# Fitting a minibinder to a HIT domain protein

How do you cover an oily patch when its rim is charged? That is the problem at this site on a HIT domain-containing protein from a marine metagenome. Hydrophobic side chains from strands and a helix lie beside an acidic loop, so a binder has to bury the former while accommodating the polar groups next door.

The target sequence: MIREFKDTPFELKEQEILIDGEFFRVYPDAWPACDGHLLFVPKINTTECITKTLGEAIIYGDNLIKSGKIDGYNFGMNIGESAGQSVMWPHVHFIPRHKGDVEGFPGSVRLAHKGHRGSEYYGFHPEYKDEYRKAHPLLWKDEGETE

The starting design, a 92-residue minibinder: GERVEVLPLELRDPDTDELLAESARVIIDEDAGVIDVEIEVDLSGVSDEKIERLQKRAARLAFLSVGVPNVRRIEARVEDGRIVVTIRYKPS

The predicted pose of the binder on its target:
Amino acid sequence: MIREFKDTPFELKEQEILIDGEFFRVYPDAWPACDGHLLFVPKINTTECITKTLGEAIIYGDNLIKSGKIDGYNFGMNIGESAGQSVMWPHVHFIPRHKGDVEGFPGSVRLAHKGHRGSEYYGFHPEYKDEYRKAHPLLWKDEGETE
Amino acid sequence: GERVEVLPLELRDPDTDELLAESARVIIDEDAGVIDVEIEVDLSGVSDEKIERLQKRAARLAFLSVGVPNVRRIEARVEDGRIVVTIRYKPS
């Protein structure tokens, strides 16, 4: 079990540190999903430090939106192997988004789970059903359009 | 080309919460992919330990406020009675 930050792989990434803050660090993701994909990493594995680190990611993303640099963002953590955590020290992914990034249906966070039911979105929002059917004439019917 | 802007920000004393600066002078060189954020702060009599904490706070503020995509490096230093944060990024 990793008990201290110095025993994490993040300690060894000293040359890649963007921000070495009082309670967290920021790194570029080593396998980025897009330009600007960052990791916000608490220096202490406690709920208090993790929560403050999550707050920093929100502040960063909100300021980028206010300044017009991005149109939105996703952020979050993989906690536990069952959620796909590979480094067993908490780290917050920050993924900037731009207009046009989402194809098909909204609700991107659901895609983290194979049971996301994205194809059923317009079944739950019938007010958009005509637009969905026009855009996806066969996909709507193929996998549980009835759900 | 190089341009200069004024950026609102709040740098506060980590012990007293006193507001030490409320803006920064920002020097932007888009061709080089470099931004310098200069914060005027009275560091007279301030311990080396507190100066380091203020540099970290300034770096955080500059990172959060300037917000450029594809940041490659951020460094803070003390220069002539001010804290200077240099942000290097890859221009689009």
């Amino acid at each position: 079990m990793i008990r201290e930050f110095k025993d994490t792989p993040f300690e060894l990434k000293e040359q890649e540190i963007l921000i070495d803050g009082e309670f967290f660090r920021v790194y570029p993701d080593a396998w980025p999903a897009c330009d600007g994909h960052l990791l916000f990493v608490p220096k202490i594995n406690t709920t208090e430090c993790i929560t403050k680190t999550l707050g920093e990611a929100i502040i960063y993303g909100d300021n980028l939106i206010k300044s017009g640099k991005i149109d939105g963002y996703n952020f979050g953590m993989n906690i536990g192997e069952s959620a796909g955590q590979s480094v067993m020290w908490p780290h917050v992914h920050f993924i900037p988004r731009h207009k046009g990034d989402v194809e098909g249906f909204p609700g991107s966070v659901r895609l983290a789970h194979k049971g996301h039911r994205g194809s059923e979105y317009y079944g739950f929002h019938p007010e958009y059903k005509d637009e969905y059917r026009k855009a996806h004439p066969l996909l709507w019917k193929d996998e549980g359009e009835t759900e | 080309g190089e341009r200069v802007e004024v950026l609102p920000l709040e740098l506060r004393d980590p012990d007293t919460d006193e507001l030490l600066a409320e803006s920064a002078r920002v020097i932007i060189d888009e061709d080089a992919g470099v931004i310098d954020v200069e914060i005027e702060v009275d560091l007279s009599g301030v311990s080396d330990e507190k100066i380091e904490r203020l540099q970290k706070r300034a770096a955080r503020l500059a990172f959060l406020s300037v917000g450029v995509p594809n940041v490659r490096r951020i460094e803070a230093r003390v220069e002539d009675g001010r804290i200077v944060v240099t942000i290097r990024y890859k221009p689009s």

All structures and binding effects here are computed rather than measured, and may be mistaken. Each round mutates the best design so far, the incumbent, and mutations carry forward only when the variant replaces it.

Round 1. In the binder's first helix, lysine 56 goes to glutamate, arginine 60 to methionine and phenylalanine 63 to tryptophan. Lys56 sits near the target's like-charged Lys43, Arg60 touches target Phe24 and salt-bridges to Glu56, and Phe63 nestles among target Ile19, Val26, Leu38, Phe40 and Tyr60. Should these mutations be adopted, the target is predicted to be held more weakly. No reliable pose emerges. Tryptophan may be too bulky, but the three changes cannot be separated.

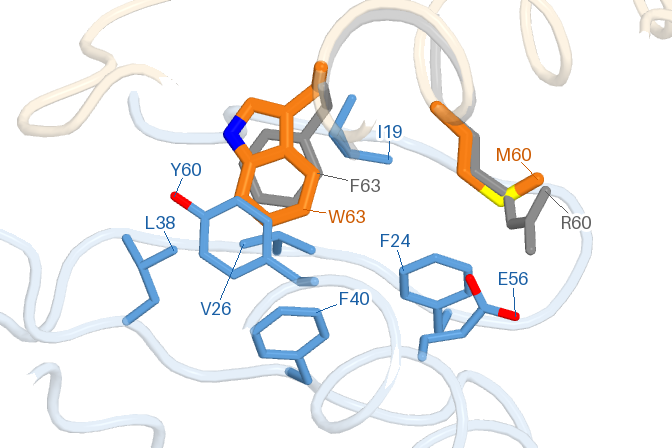
Phenylalanine 63 to tryptophan and arginine 60 to methionine, overlaid on the earlier pose, with old side chains gray, new ones orange and target residues such as Phe24 and Phe40 blue. Each close-up shows one of several predicted models, with close polar atoms joined by dashes; only those that persist from model to model count as bonds in the text.

Round 2. Leucine 64 goes to threonine and serine 65 to arginine in the binder's helix, and isoleucine 74 to valine in its fourth strand. Leu64 rests on target Ile59 and Tyr60, with a backbone hydrogen bond to Asn63. Ser65 has no steady partner, and Ile74 touches target Leu18 and Ile19. When these mutations are applied, modelled binding strengthens greatly, making this the incumbent. Thr64 keeps leucine's contacts, Arg65 reaches target Ile59, and Val74 pairs backbones with target Leu18. Binder Lys56 and Arg60 also settle against the target's Gly21–Phe23 loop, although Phe63 leaves target Leu38. The binder seems better seated, with no single mutation clearly responsible.

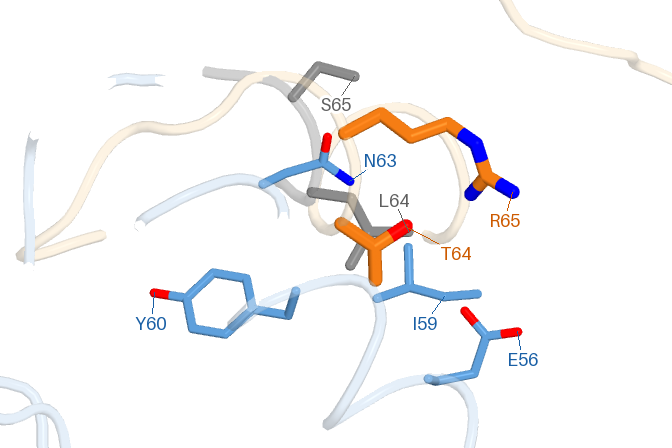
Leucine 64 to threonine and serine 65 to arginine, beside target Ile59, Tyr60 and Asn63.

Round 3. Binder phenylalanine 63, now packed against target Ile19, Val26, Phe40 and Tyr60, goes to tyrosine. Compared with the incumbent, this produces much looser predicted binding. The ring keeps its other partners but loses target Phe40. A hydroxyl is costly to bury, and this oily pocket probably has little to offer it.

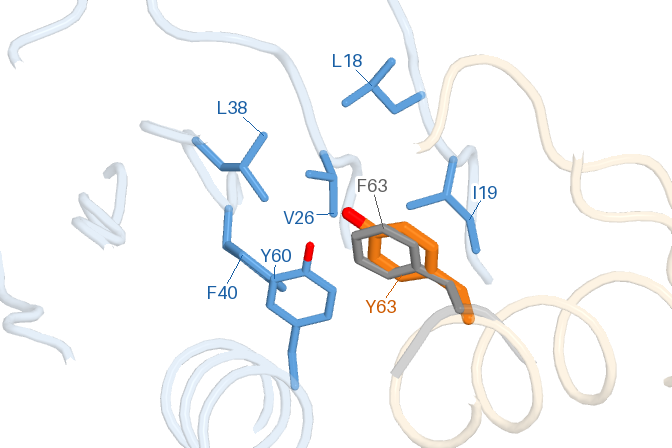
Phenylalanine 63 to tyrosine, among target Ile19, Val26, Phe40 and Tyr60.

Round 4. Binder threonine 64, which lies against Ile59 and Tyr60 of the target helix, goes to methionine. From what the model says, this likely diminishes binding a great deal. Met64 adds contact with target Glu56, and binder Asn70 and Lys90 find target Asp35, but Lys56 and Arg60 lose their packing on the Gly21–Phe23 loop. The longer side chain may tilt the binder away from that loop.

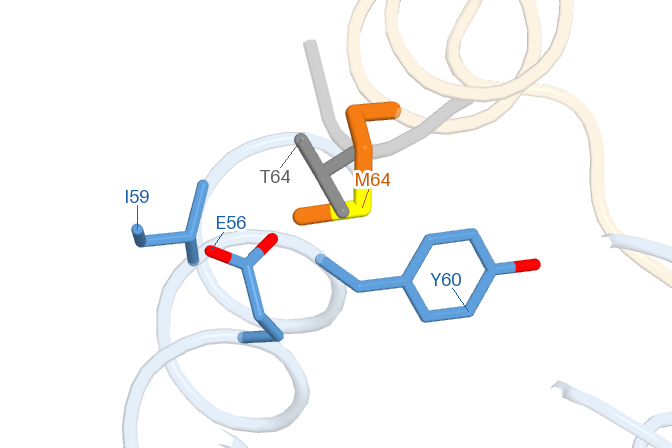
Threonine 64 to methionine, next to target Glu56, Ile59 and Tyr60.

Round 5. Binder phenylalanine 63, the ring in the target's hydrophobic pocket, goes to asparagine. Probably, this leaves the binder holding the target far less tightly. The prediction settles on no dependable arrangement. A small polar amide would presumably leave the pocket underfilled and its own hydrogen-bonding groups unsatisfied.

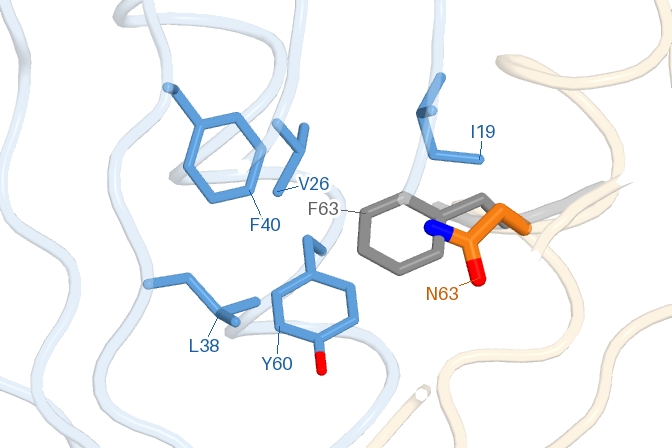
Phenylalanine 63 to asparagine, superimposed on the earlier pose near target Ile19, Val26 and Phe40.

Round 6. Binder arginine 65, which leans on target Ile59, goes to asparagine. This yields a binder expected to grip less firmly than the incumbent. Asn65 hydrogen-bonds to target Asn63, but the Ile59 contact goes, as does the backbone bond from binder Val74 to target Leu18. The new bond apparently cannot replace what the long, charged arginine provides.

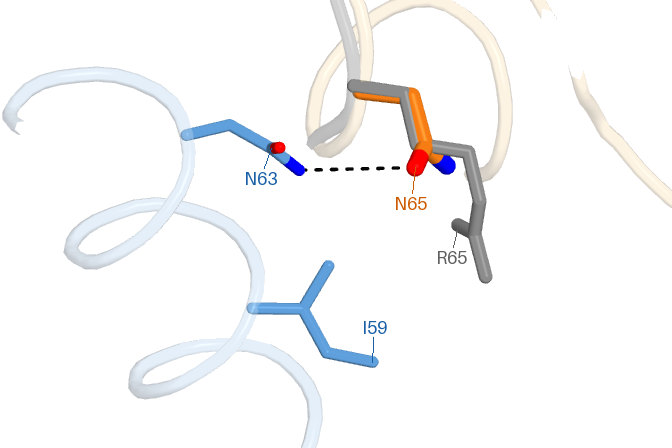
Arginine 65 to asparagine, with target Ile59 and Asn63.

Round 7. Along the binder's helix, arginine 53 goes to isoleucine, lysine 56 to arginine and arginine 60 to tyrosine. Arg53 grazes target Glu22, while Lys56 salt-bridges to target Asp20 and packs on Gly21 and Glu22. Arg60 touches target Phe23 and Phe24 and pairs with Glu56. Should the trio be adopted, the predicted hold becomes much weaker. Ile53 finds no steady partner, Arg56 bonds to Asp20 but gives up the loop packing, and the new tyrosine hydrogen-bonds to target Glu56 but misses Phe23. Binder Thr64 also slips off target Ile59. A looser fit against the loop is a plausible cause.

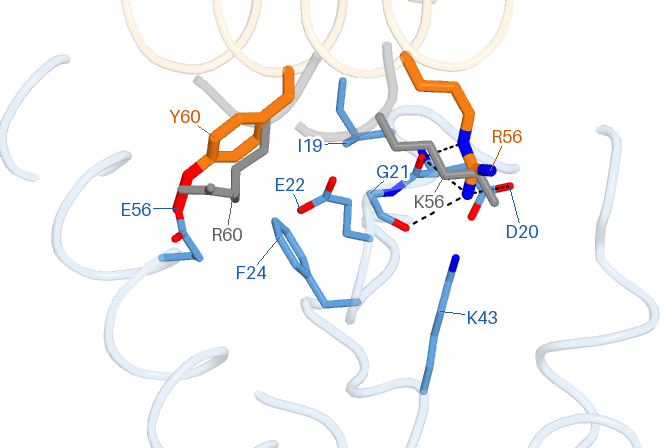
Lysine 56 to arginine and arginine 60 to tyrosine, near target Asp20, Glu22, Phe24 and Glu56.

Round 8. Binder proline 14 goes to serine in a loop, arginine 57 to phenylalanine in the helix, and arginine 72 to lysine in the fourth strand. Pro14 brushes target Glu22, Arg57 salt-bridges to it, and Arg72 skims target Leu18. When these are applied, computed binding weakens. Ser14 has no lasting contact, Lys72 stays marginal, and Phe57 packs on Glu22, whose salt bridge passes to binder Arg60. Binder Lys56 loses its packing on Glu22, and Thr64 leaves target Ile59. Those losses may matter, but no one mutation can be blamed.

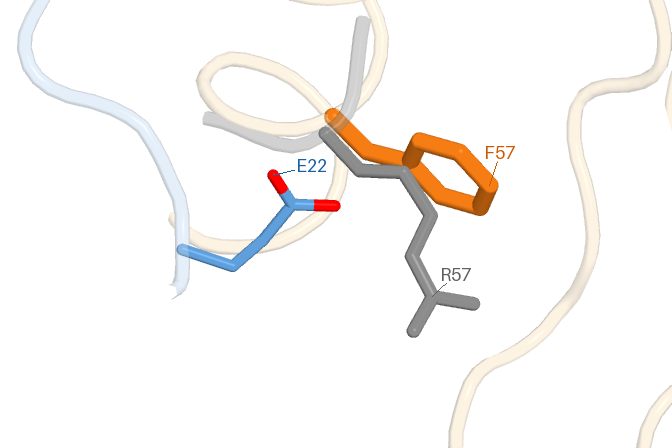
Arginine 57 to phenylalanine, facing target Glu22.

Round 9. Proline 69, in a binder loop touching target Leu64 and Lys69, goes to aspartate. Against the incumbent, this produces tighter predicted binding, and the variant takes over. Asp69 keeps the lysine contact but not the leucine, while binder Ala59 now packs on target Ile19. A negative charge near lysine may help, although no salt bridge appears. Removing proline could also let the loop relax.

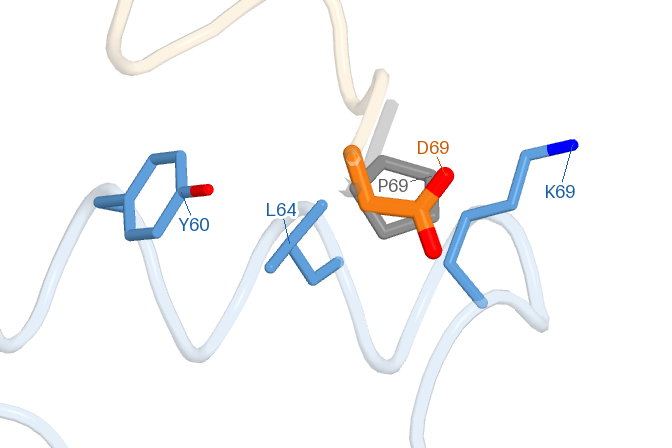
Proline 69 to aspartate, alongside target Leu64 and Lys69.

Round 10. Binder phenylalanine 63 goes to leucine, arginine 65 to histidine and aspartate 69 to tryptophan. The old residues contact the target's pocket, Ile59 and Lys69, respectively. The model suggests that together these sharply diminish binding. It offers no trustworthy pose, so there are no contacts to explain why. Leucine may fill the pocket poorly, but either other change could also be responsible.

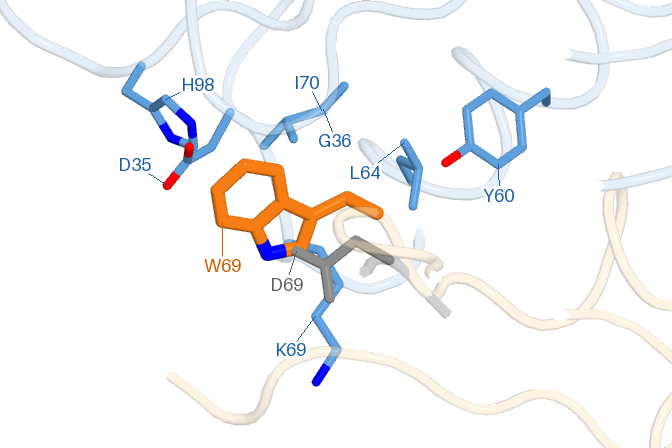
Aspartate 69 to tryptophan, near target Tyr60, Leu64 and Lys69.

Round 11. Binder arginine 65, still resting on target Ile59, goes to phenylalanine. In all likelihood, the binder now holds the target less tightly. The ring packs on target Ile59 and Asn63, yet binder Lys56, Ala59 and Arg60 lose touch with target Glu22, Ile19 and Phe23, respectively. Reaching Ile59 seems insufficient, and arginine's flexibility or charge may count too.

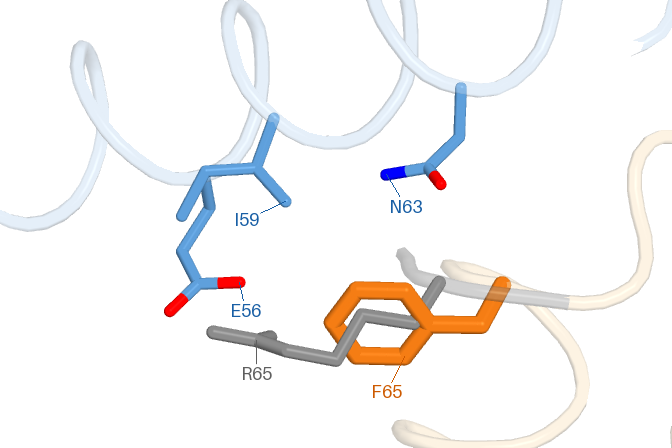
Arginine 65 to phenylalanine, by target Glu56, Ile59 and Asn63.

Round 12. Binder phenylalanine 63, surrounded by target Ile19, Val26, Phe40 and Tyr60, goes to glutamate. The resulting binder is predicted to grip far less firmly than the incumbent. Its placement becomes uncertain, as one might expect when a carboxylate must shed its water to enter a hydrophobic pocket.

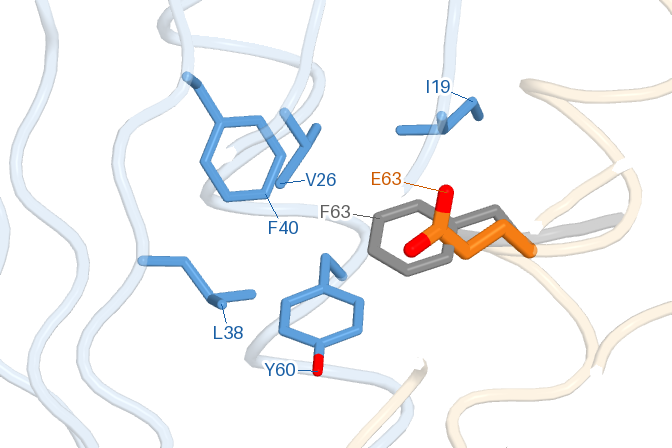
Phenylalanine 63 to glutamate, mapped onto the earlier pose among target Ile19, Val26, Phe40 and Tyr60.

Round 13. Binder arginine 65 goes to serine, aspartate 69 to proline, and valine 71, a loop residue, to isoleucine. The first two contact target Ile59 and Lys69, while Val71 only brushes target Leu18. Should all three be adopted, the modelled hold is much weaker. Ser65 merely grazes target Asn63, while Pro69 and Ile71 keep their predecessors' partners. Binder Ala59 leaves target Ile19, and Val74 loses its backbone bond to target Leu18. Restoring two starting residues probably undoes earlier gains.

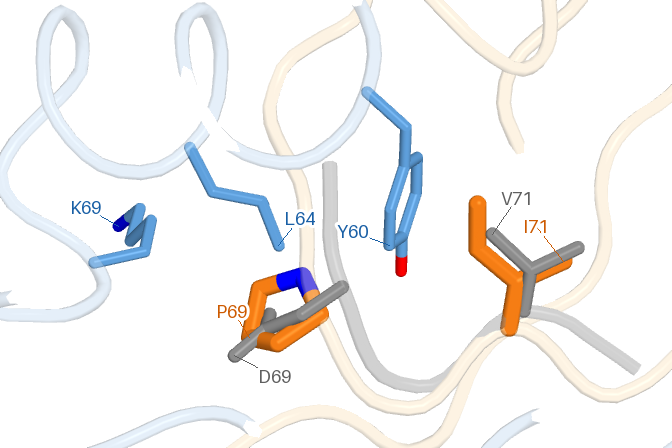
Aspartate 69 to proline and valine 71 to isoleucine, with target Tyr60, Leu64 and Lys69.

Round 14. Binder arginine 65, the partner of target Ile59, goes to leucine. When this is applied, binding is expected to weaken greatly. No convincing pose remains to account for the size of the drop. Leucine looks a natural match for isoleucine, but hydrophobicity alone does not appear to satisfy this position.

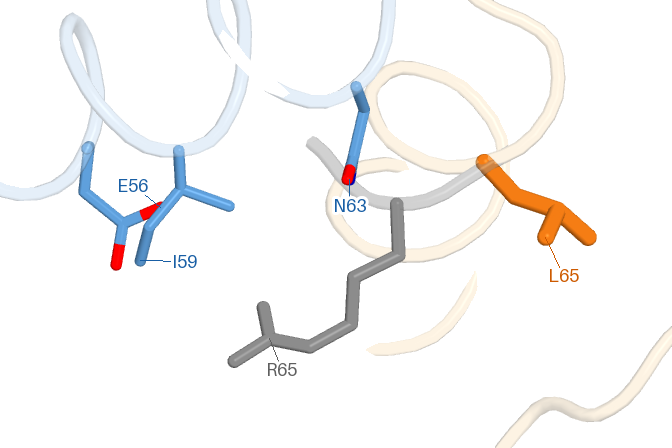
Arginine 65 to leucine, near target Glu56, Ile59 and Asn63.

Round 15. Binder valine 71, in glancing contact with target Leu18, goes to threonine. This produces predicted binding about equivalent to that of the incumbent, which stays. Thr71 is just as peripheral, so exchanging a methyl for a hydroxyl probably changes little.

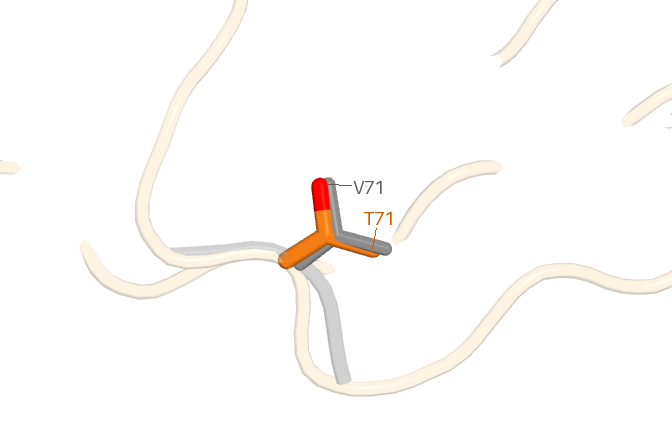
Valine 71 to threonine, with no target residue close enough to draw.

Round 16. Binder arginine 65, packed on target Ile59, goes to serine, this time alone. According to the model, this likely reduces binding. Ser65 hardly reaches target Asn63, and binder Ala59 loses target Ile19. Serine seems to lack the reach and charge needed here. The drop is smaller than in round 13, suggesting that the other mutations there added to the cost.

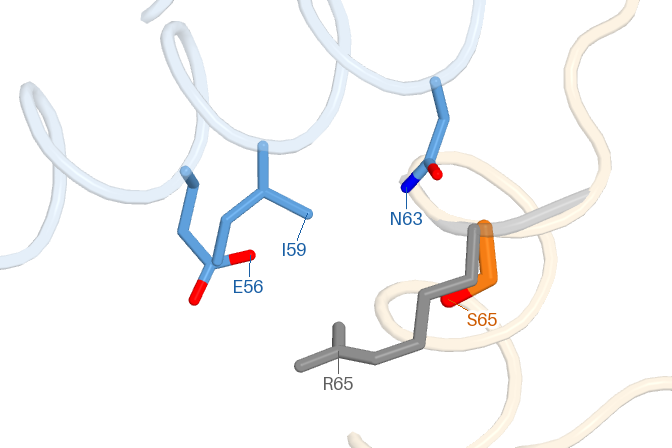
Arginine 65 to serine, opposite target Glu56, Ile59 and Asn63.

Round 17. Binder arginine 60, which packs on target Phe23 and Phe24 and salt-bridges to target Glu56, goes to glutamate. The charge reversal probably leaves the binder holding the target more tightly, and the variant becomes the incumbent. Glu60 tucks against target Ile19 and Gly21 through Phe24, hydrogen-bonding to the backbone of Glu22, Phe23 and Phe24. Backbone NH groups in a turn can cradle a carboxylate, which may outweigh repulsion from target Glu22. Binder Lys56 and Arg57 lose their salt bridges, but Arg53 forms one with Glu22, Arg57 packs on Phe23, and Thr64 hydrogen-bonds to target Glu56.

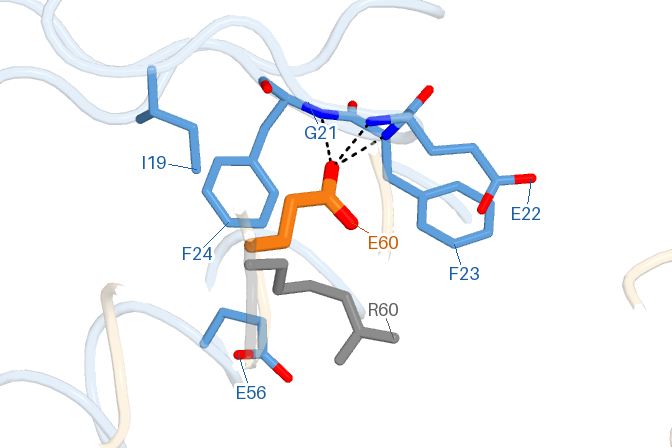
Arginine 60 to glutamate, beside the target's Gly21, Glu22, Phe23 and Phe24.

The best design overall comes from round 17, with a confidently modelled interface and far stronger predicted binding than the start. It carries Glu60, Thr64, Arg65, Asp69 and Val74.

Its sequence: GERVEVLPLELRDPDTDELLAESARVIIDEDAGVIDVEIEVDLSGVSDEKIERLQKRAAELAFTRVGVDNVRRVEARVEDGRIVVTIRYKPS

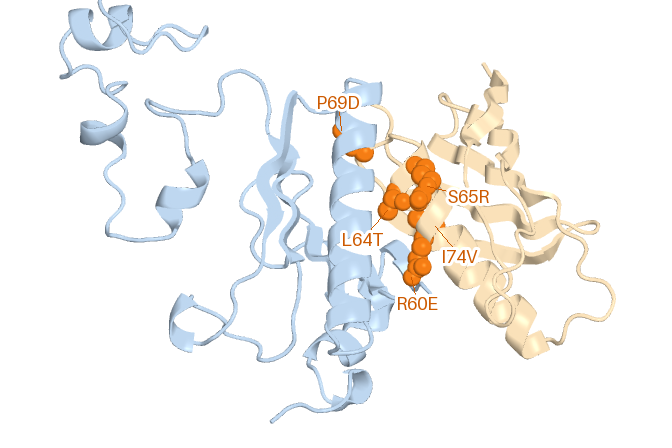
The final complex, with the target pale blue, the binder pale orange and side chains that differ from the start as orange spheres.

So what does this target want? The predictions favor phenylalanine at binder position 63, in the pocket formed by target Ile19, Val26, Phe40 and Tyr60. At binder position 60 they favor a glutamate that bonds to the loop backbone, despite the acidic neighborhood. Against the target helix, they prefer a compact threonine at binder position 64 and arginine at 65, which in the final model both packs on target Ile59 and salt-bridges to Glu56. Aspartate at binder position 69 suits the edge near target Lys69. Binder Val74 pairs backbones with target Leu18, though its own contribution is never isolated, and position 71 tolerates threonine.

The predictions argue against polar or charged groups at binder position 63, even tyrosine's hydroxyl, against methionine at 64, and against short polar or purely hydrophobic replacements at 65. They also caution against gaining a local contact at the expense of the binder's fit against target Ile19 and the Gly21–Phe23 loop.